The starting design was a nanobody that sat against an SseB family protein from an unclassified Saccharopolyspora, using all three CDR loops and a little framework to cover a surface of strands, loops and helix.

Target sequence: MLVLAARRWQDAGGPPDPTLLLATLGRSTLHLPAEASTLLLGGREWLPVFSTRQRAADYAGAAGLAGADGTVDVVALPAKRLFEHYLPPDVGVVVDSGEQYRLVLAAAEVRDA

Starting nanobody: QVQLQESGGGLVQAGGSLRLSCAASGSSAKLIFAGWYRQAPGKQRELVAAILGNLITNYANSVKGRFTISRDNAANTVYLQMNSLKPEDTAVYYCNVDWQDPEGSIGDYWGQGTQVTVSS

The two are predicted to dock like this:
């Protein structure tokens, strides 16, 4: 569902009102590495999160977060719980970093999801 | 089933310090998502501090610079170090975890609460 909404948003040229996309994100379960950290890009912090466990695992492996045995620990949380309780107020979100239909949400936009 | 045991509350003078502990027991789920909330009488519960993983912390503005959340995975325990305490910090403090069980379900678990009272 989230991947399809992101695809429709980008295929339409990112319409001015992303209300449906943000609502879909708010209903989604997001996956991330257990040893998550933020990225500093353009002077701002961004939390990488993923629509599927496999995408989170692929990211963690590429980021050097695999354990000594090569395993990657991935955790999941409803997006609303993550955004409302754990995400610092000045941190944005990147959903599915490294994929064609990735979503980049500034901190203010995360609060609207 | 996950059980949470809070400890470390009590009565303290303004300017003092307390350290709250929240020990988790039960399933083999990981303590990746954890936080502390507080509720004063007649008020709504509010987030005090939350931790995701080892490095991502979120604090209420009223406690930034005074409170520090941390996690000890070997002890399966989350801590809240509270320094420079003020009478306004008086509340029941609750530990909360978002626990993923082996079946992949996410559970929302709360402790019984521990009273913190800061006298002037």
């Amino acid at each position: 569902m989230l991947v399809l909404a992101a695809r429709r948003w980008q295929d339409a040229g990112g319409p001015p009102d992303p209300t449906l996309l943000l609502a879909t994100l708010g209903r989604s379960t997001l996956h991330l590495p257990a040893e998550a950290s933020t990225l500093l890009l353009g002077g701002r912090e961004w939390l990488p999160v993923f629509s599927t466990r496999q995408r989170a695992a692929d990211y963690a492996g590429a980021a050097g977060l695999a354990g000594a045995d090569g395993t990657v620990d991935v955790v999941a949380l409803p997006a609303k719980r993550l955004f409302e309780h754990y995400l610092p107020p000045d941190v944005g979100v990147v959903v599915d970093s490294g994929e064609q239909y990735r979503l980049v949400l500034a901190a203010a936009e995360v609060r609207d999801a | 089933q996950v059980q949470l045991q809070e400890s470390g509350g009590g009565l303290v003078q303004a300017g003092g310090s307390l350290r709250l502990s929240c020990a988790a027991s039960g399933s083999s789920a990981k303590l990746i998502f954890a936080g502390w909330y507080r509720q004063a009488p007649g008020k709504q519960r509010e987030l005090v501090a939350a931790i995701l993983g080892n490095l991502i912390t979120n604090y209420a503005n009223s406690v930034k610079g005074r409170f520090t959340i941390s996690r000890d995975n070997a002890a399966n325990t989350v801590y809240l170090q509270m320094n420079s305490l003020k009478p306004e910090d008086t509340a029941v403090y609750y530990c909360n975890v978002d626990w993923q069980d082996p079946e992949g379900s996410i559970g929302d678990y709360w402790g019984q609460g521990t009273q913190v009272t800061v006298s002037s």

All structures and changes in binding described here were predicted by computer, and none was measured in the lab. Numbering runs sequentially along each chain, not by an antibody scheme, and residues belong to the binder unless labelled as the target's.

At the start, F33, A50, L52 and D98 surrounded target Y86 on the helix. D98 and D108 formed salt bridges with target R81, and K30 formed one with target D73. I56 lay against the target's loops, while Q100 and I106 met the strand around target A76. This design was the first baseline, and only an improvement replaced a baseline.

The G53L mutant was predicted to bind about as well as the baseline. Glycine had only grazed target A34, whereas leucine reached target L32. The binder shifted, however, and I32 and F33 lost contact with target V75, which may have offset the new hydrophobic contact.

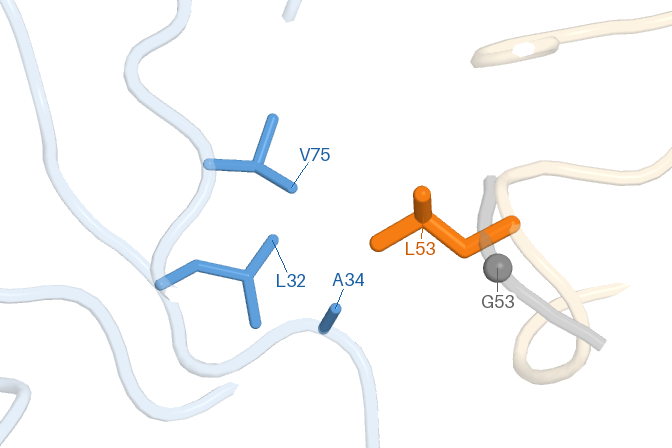
G53L beside target L32, A34 and V75, with the old side chain gray, the new one orange and target residues blue. These views use one predicted model apiece and draw its polar contacts as dashes; the discussion ignores those that don't recur across predictions.

For the L52T and I56V mutant, predicted binding was far worse. L52 had rested against target L32 and Y86, and I56 against target A36, S37, T38 and P88. Both edits removed nonpolar surface, a plausible cost, but the mutant could not be placed reliably, so its contacts were unknown.

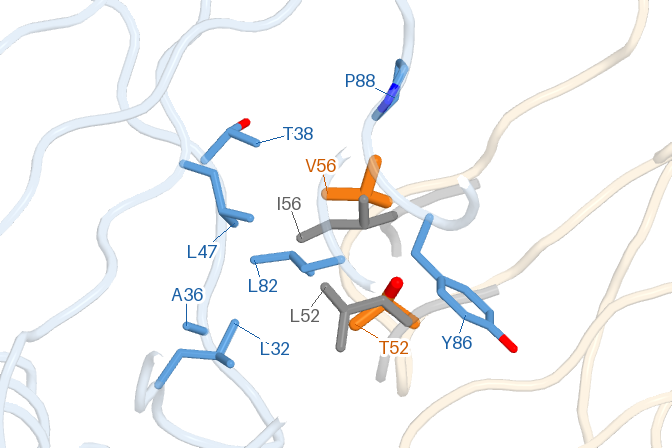
L52T and I56V among target L32, A36, T38, Y86 and P88.

In the K30R, F33Y and N54R mutant, predicted recognition of the target improved, and all three edits were carried forward. N54 had lacked a stable partner, but R54 formed salt bridges with target E35 and D73 and a backbone hydrogen bond with target A34. R30 kept the bridge to target D73 and added a hydrogen bond to the backbone of target V74. As the binder shifted, Y33 lay against target H85 and Y86, leaving the strand that F33 had touched. Extra positive charge suited these acidic loops, although no single edit could be credited.

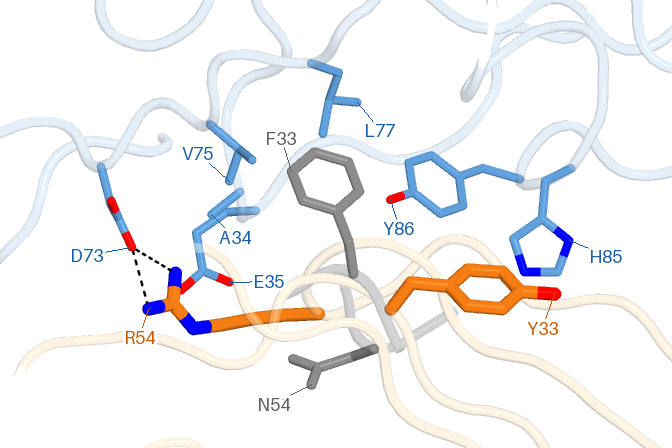
F33Y and N54R with target E35, D73, H85 and Y86.

G104D brought no appreciable predicted change from the baseline and was not kept. Where glycine had made no lasting contact, aspartate met target A76 and formed a salt bridge with target R53. Binder R30 also came near that arginine, so repulsion may have cancelled the gain.

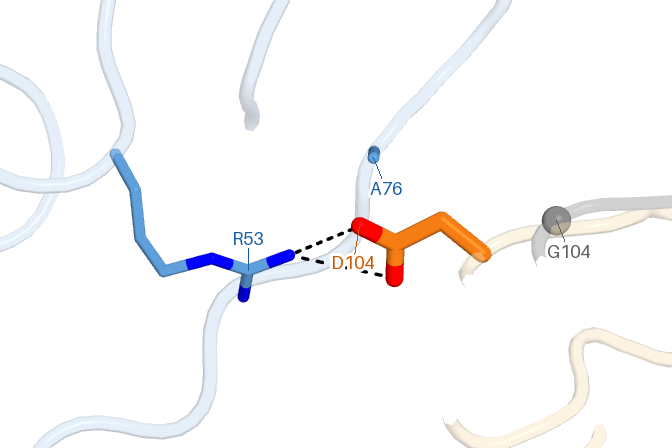
G104D beside target R53 and A76.

For R30Q, the modelled interface bound much as before, and the baseline stood. Glutamine gave up the salt bridge to target D73 and the hydrogen bond to target V74, only brushing target V74 and V75. Those bonds apparently added little, as often happens when water competes for polar groups.

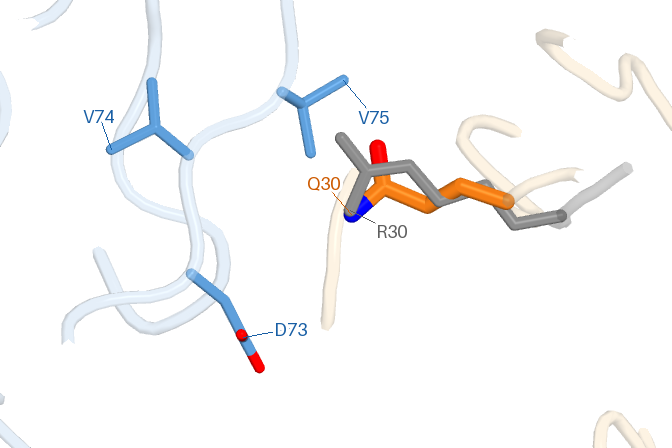
R30Q near target D73, V74 and V75.

In the D98Y mutant, computed recognition was poorer than in the baseline. Aspartate had paired with target R81 and hydrogen-bonded to target Y86. Tyrosine instead leaned against target P78 and R81, and the binder moved. Added bulk seemed a poor substitute for a small acid serving both polar partners.

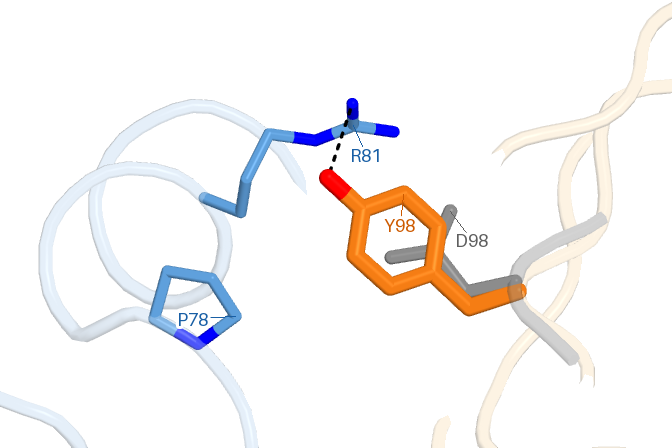
D98Y near target P78 and R81, with the old binder laid onto the new pose.

Together, R30I, G53F and D108E gave a predicted regression. F53 reached target L32, A34, V75 and L77, well beyond glycine's range, but neighbouring L52, R54 and L55 each lost an interaction. I30 lost the arginine's bonds, and E108, like D108 in this baseline, only skimmed target R81. The ring may have crowded CDR2, though its effect was not isolated.

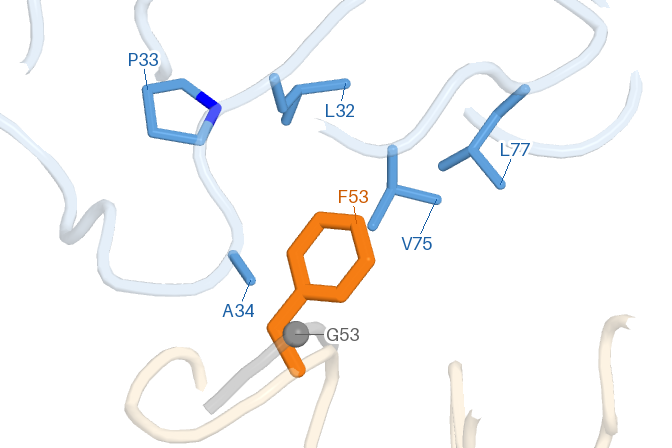
G53F among target L32, A34, V75 and L77.

The Y33S mutant was expected to bind about the same, so tyrosine stayed. Serine still touched target Y86 but let go of target H85, which framework Y37 took up with a hydrogen bond. That exchange may explain why the large ring was dispensable.

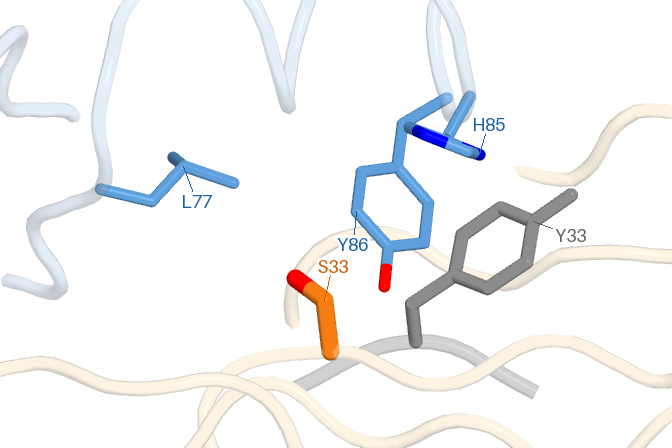
Y33S beside target L77, H85 and Y86.

With G53L made on the current baseline, predicted recognition improved, and the edit was kept. Leucine turned a glancing contact with target A34 into packing against target L32, A34 and V75, although I32, L52 and R54 each ceded an interaction there. The same edit had been neutral in the starting design. The intervening edits had probably positioned the loop so that leucine fitted this hydrophobic patch, showing how an edit's value can depend on its background.

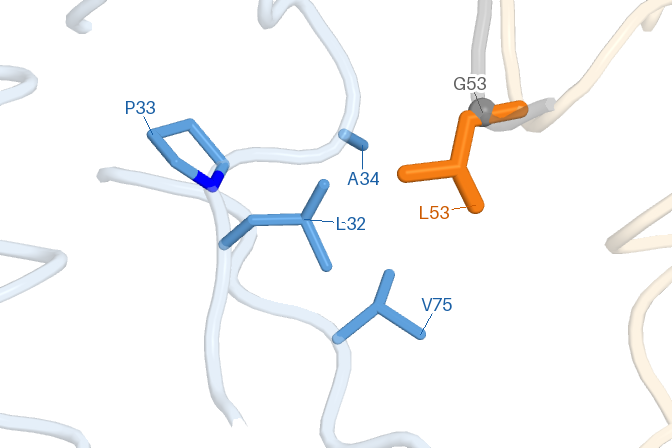
G53L among target L32, P33, A34 and V75.

Y33Q, L53I and L55G produced a large predicted regression. The old residues had contacted target H85 and Y86, the hydrophobic patch and target E35, respectively. No dependable complex emerged, so contacts could not reveal which edit mattered.

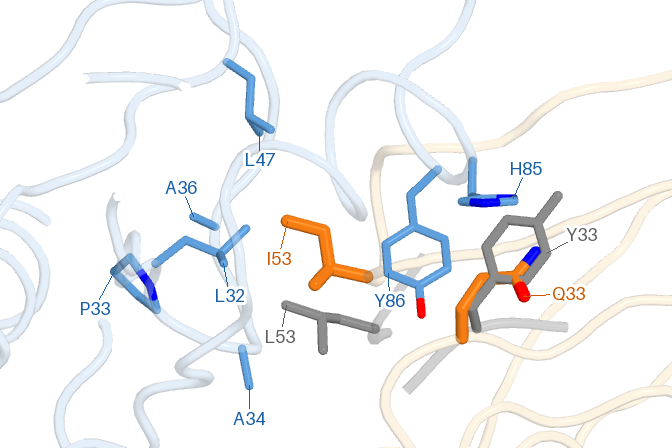
Y33Q and L53I with target L32, A34, H85 and Y86.

For G104D with G107S, modelled binding was essentially unchanged, and neither was kept. Neither glycine had held the target, and now D104 merely grazed target A76 while S107 stayed unengaged. D108 lost its salt bridge to target R81 without evident net cost.

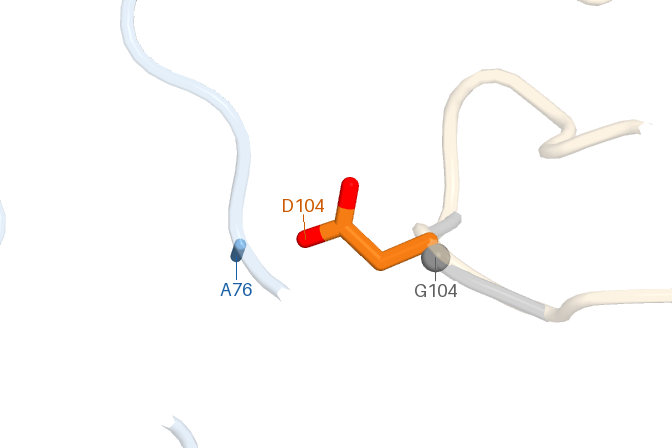
G104D beside target A76.

In the L52Y and D98F mutant, predicted recognition was far poorer. Both original residues had touched target Y86, and D98 had also paired with target R81. Phenylalanine could supply neither aspartate's charge nor its hydrogen bond, and two new rings may have overfilled the site, but the binder's placement was too uncertain to tell.

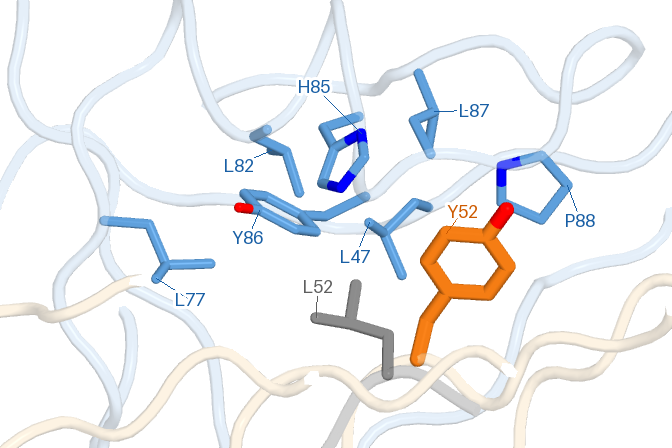
L52Y near target L47, L82, H85 and Y86.

L53I with R54P fell far below the baseline in predicted binding. Isoleucine retained target A34 and V75 but lost target L32, while proline abandoned the salt bridges to target E35 and D73. Lost charge, reduced packing and proline's constraint on the backbone could each have contributed.

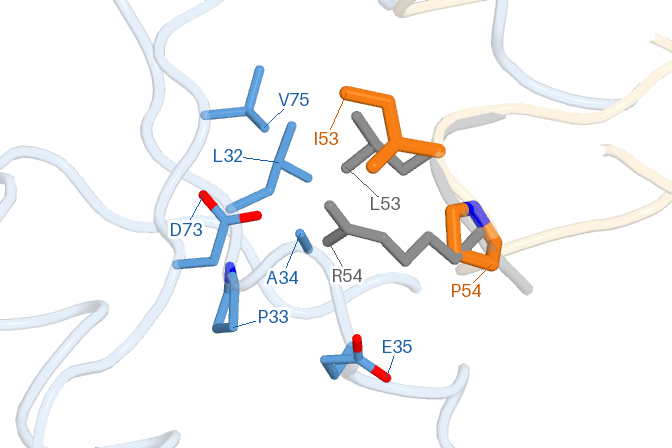
L53I and R54P with target L32, A34, E35, D73 and V75.

For I106T, the interface was predicted to bind worse. Isoleucine had rested on target P78, whereas the smaller, more polar threonine found no lasting partner. This single edit suggested that even a modest hydrophobic contact with a proline ring mattered.

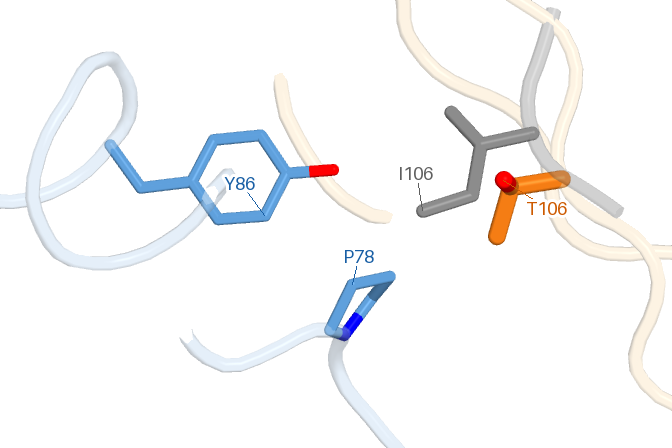
I106T near target P78 and Y86.

In the I32P mutant, computed recognition was far poorer, with no trustworthy binding arrangement. I32 had lain against target Y86, but that contact had vanished harmlessly in the G104D and Y33S mutants. A likelier cause was distortion of CDR1, since proline restricts the backbone and lacks an amide hydrogen.

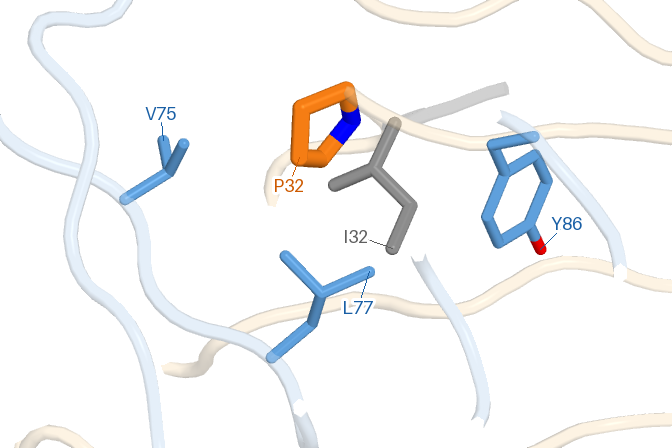
I32P near target V75, L77 and Y86.

L55H with T57I gave a predicted improvement and became the baseline. Histidine preserved leucine's contact with target E35 and added a hydrogen bond to it, while position 57 only brushed target P88 before and after. A polar partner for the glutamate was the more visible explanation, but neither edit was tested alone.

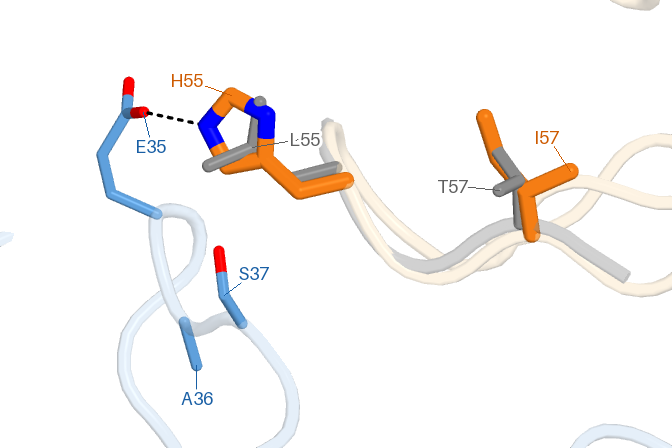
L55H and T57I with target E35, A36 and S37.

For L52T with L53I, expected binding was far worse, and the binder found no reliable position. The leucines had covered target Y86 and the patch of target L32, A34 and V75. Both replacements branch close to the backbone and may have fitted poorly. Each had appeared in earlier large losses, though always alongside other edits.

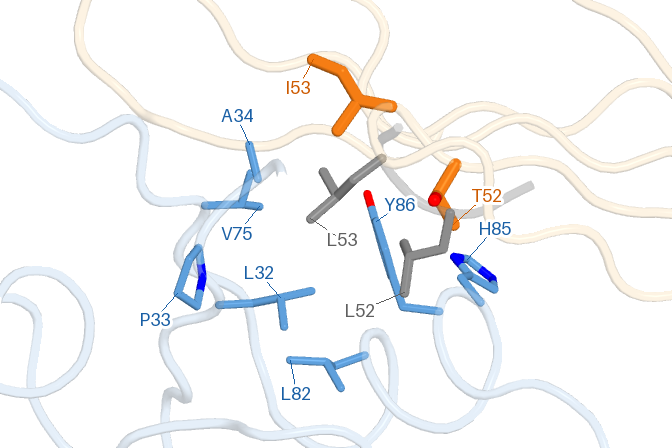
L52T and L53I among target L32, A34, V75 and Y86.

In the L53G, R54G and N96G mutant, predicted recognition was poorer than in the baseline. The glycines removed leucine's packing on the hydrophobic patch, arginine's salt bridge to target E35 and asparagine's hydrogen bond to target H85. G54 made a backbone hydrogen bond with target A34, and I32 and L52 regained contacts on the patch, but these apparently did not compensate.

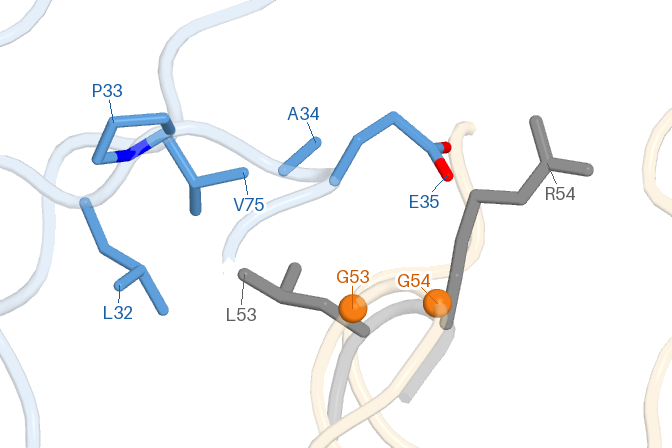
L53G and R54G beside target L32, A34, E35 and V75.

The best design overall carried K30R, F33Y, G53L, N54R, L55H and T57I. It was predicted to bind far better than the start, with a confidently modelled interface.

Final nanobody: QVQLQESGGGLVQAGGSLRLSCAASGSSARLIYAGWYRQAPGKQRELVAAILLRHIINYANSVKGRFTISRDNAANTVYLQMNSLKPEDTAVYYCNVDWQDPEGSIGDYWGQGTQVTVSS

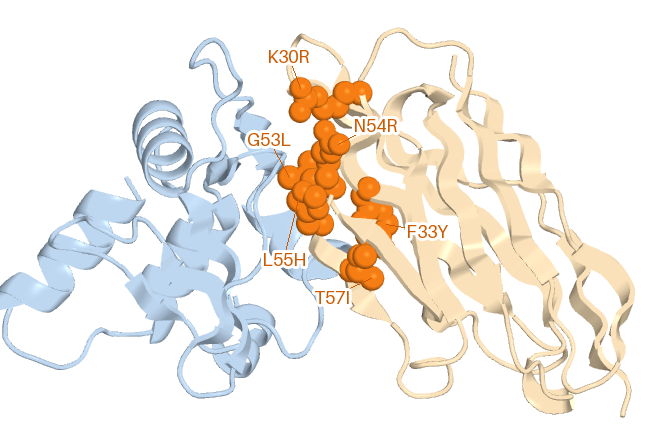
The whole final complex, with the target pale blue, the binder pale orange and side chains that differ from the start as orange spheres.

Against this target, the predictions favored hydrophobic packing bordered by matched polar groups. In CDR2, that meant leucine at 52 against target Y86, leucine at 53 on target L32, A34 and V75, and isoleucine at 56 on target L47 and P88. Beside them, a positive residue at 54 and a hydrogen-bonding residue at 55 suited target E35, although the evidence for 52, 54, 55 and 56 came only from combined edits. In CDR3, the predictions favored a small acid at 98 for target R81 and Y86, and a hydrophobic side chain at 106 for target P78.

Positions 30 and 33 tolerated glutamine and serine, respectively, and an acid at 104 offered no predicted gain. The predictions argued against proline at 32, an aromatic ring at 98 and a small polar residue at 106. Less certainly, they also disfavored proline at 54 and replacing either leucine at 52 or 53 with an aromatic or beta-branched residue.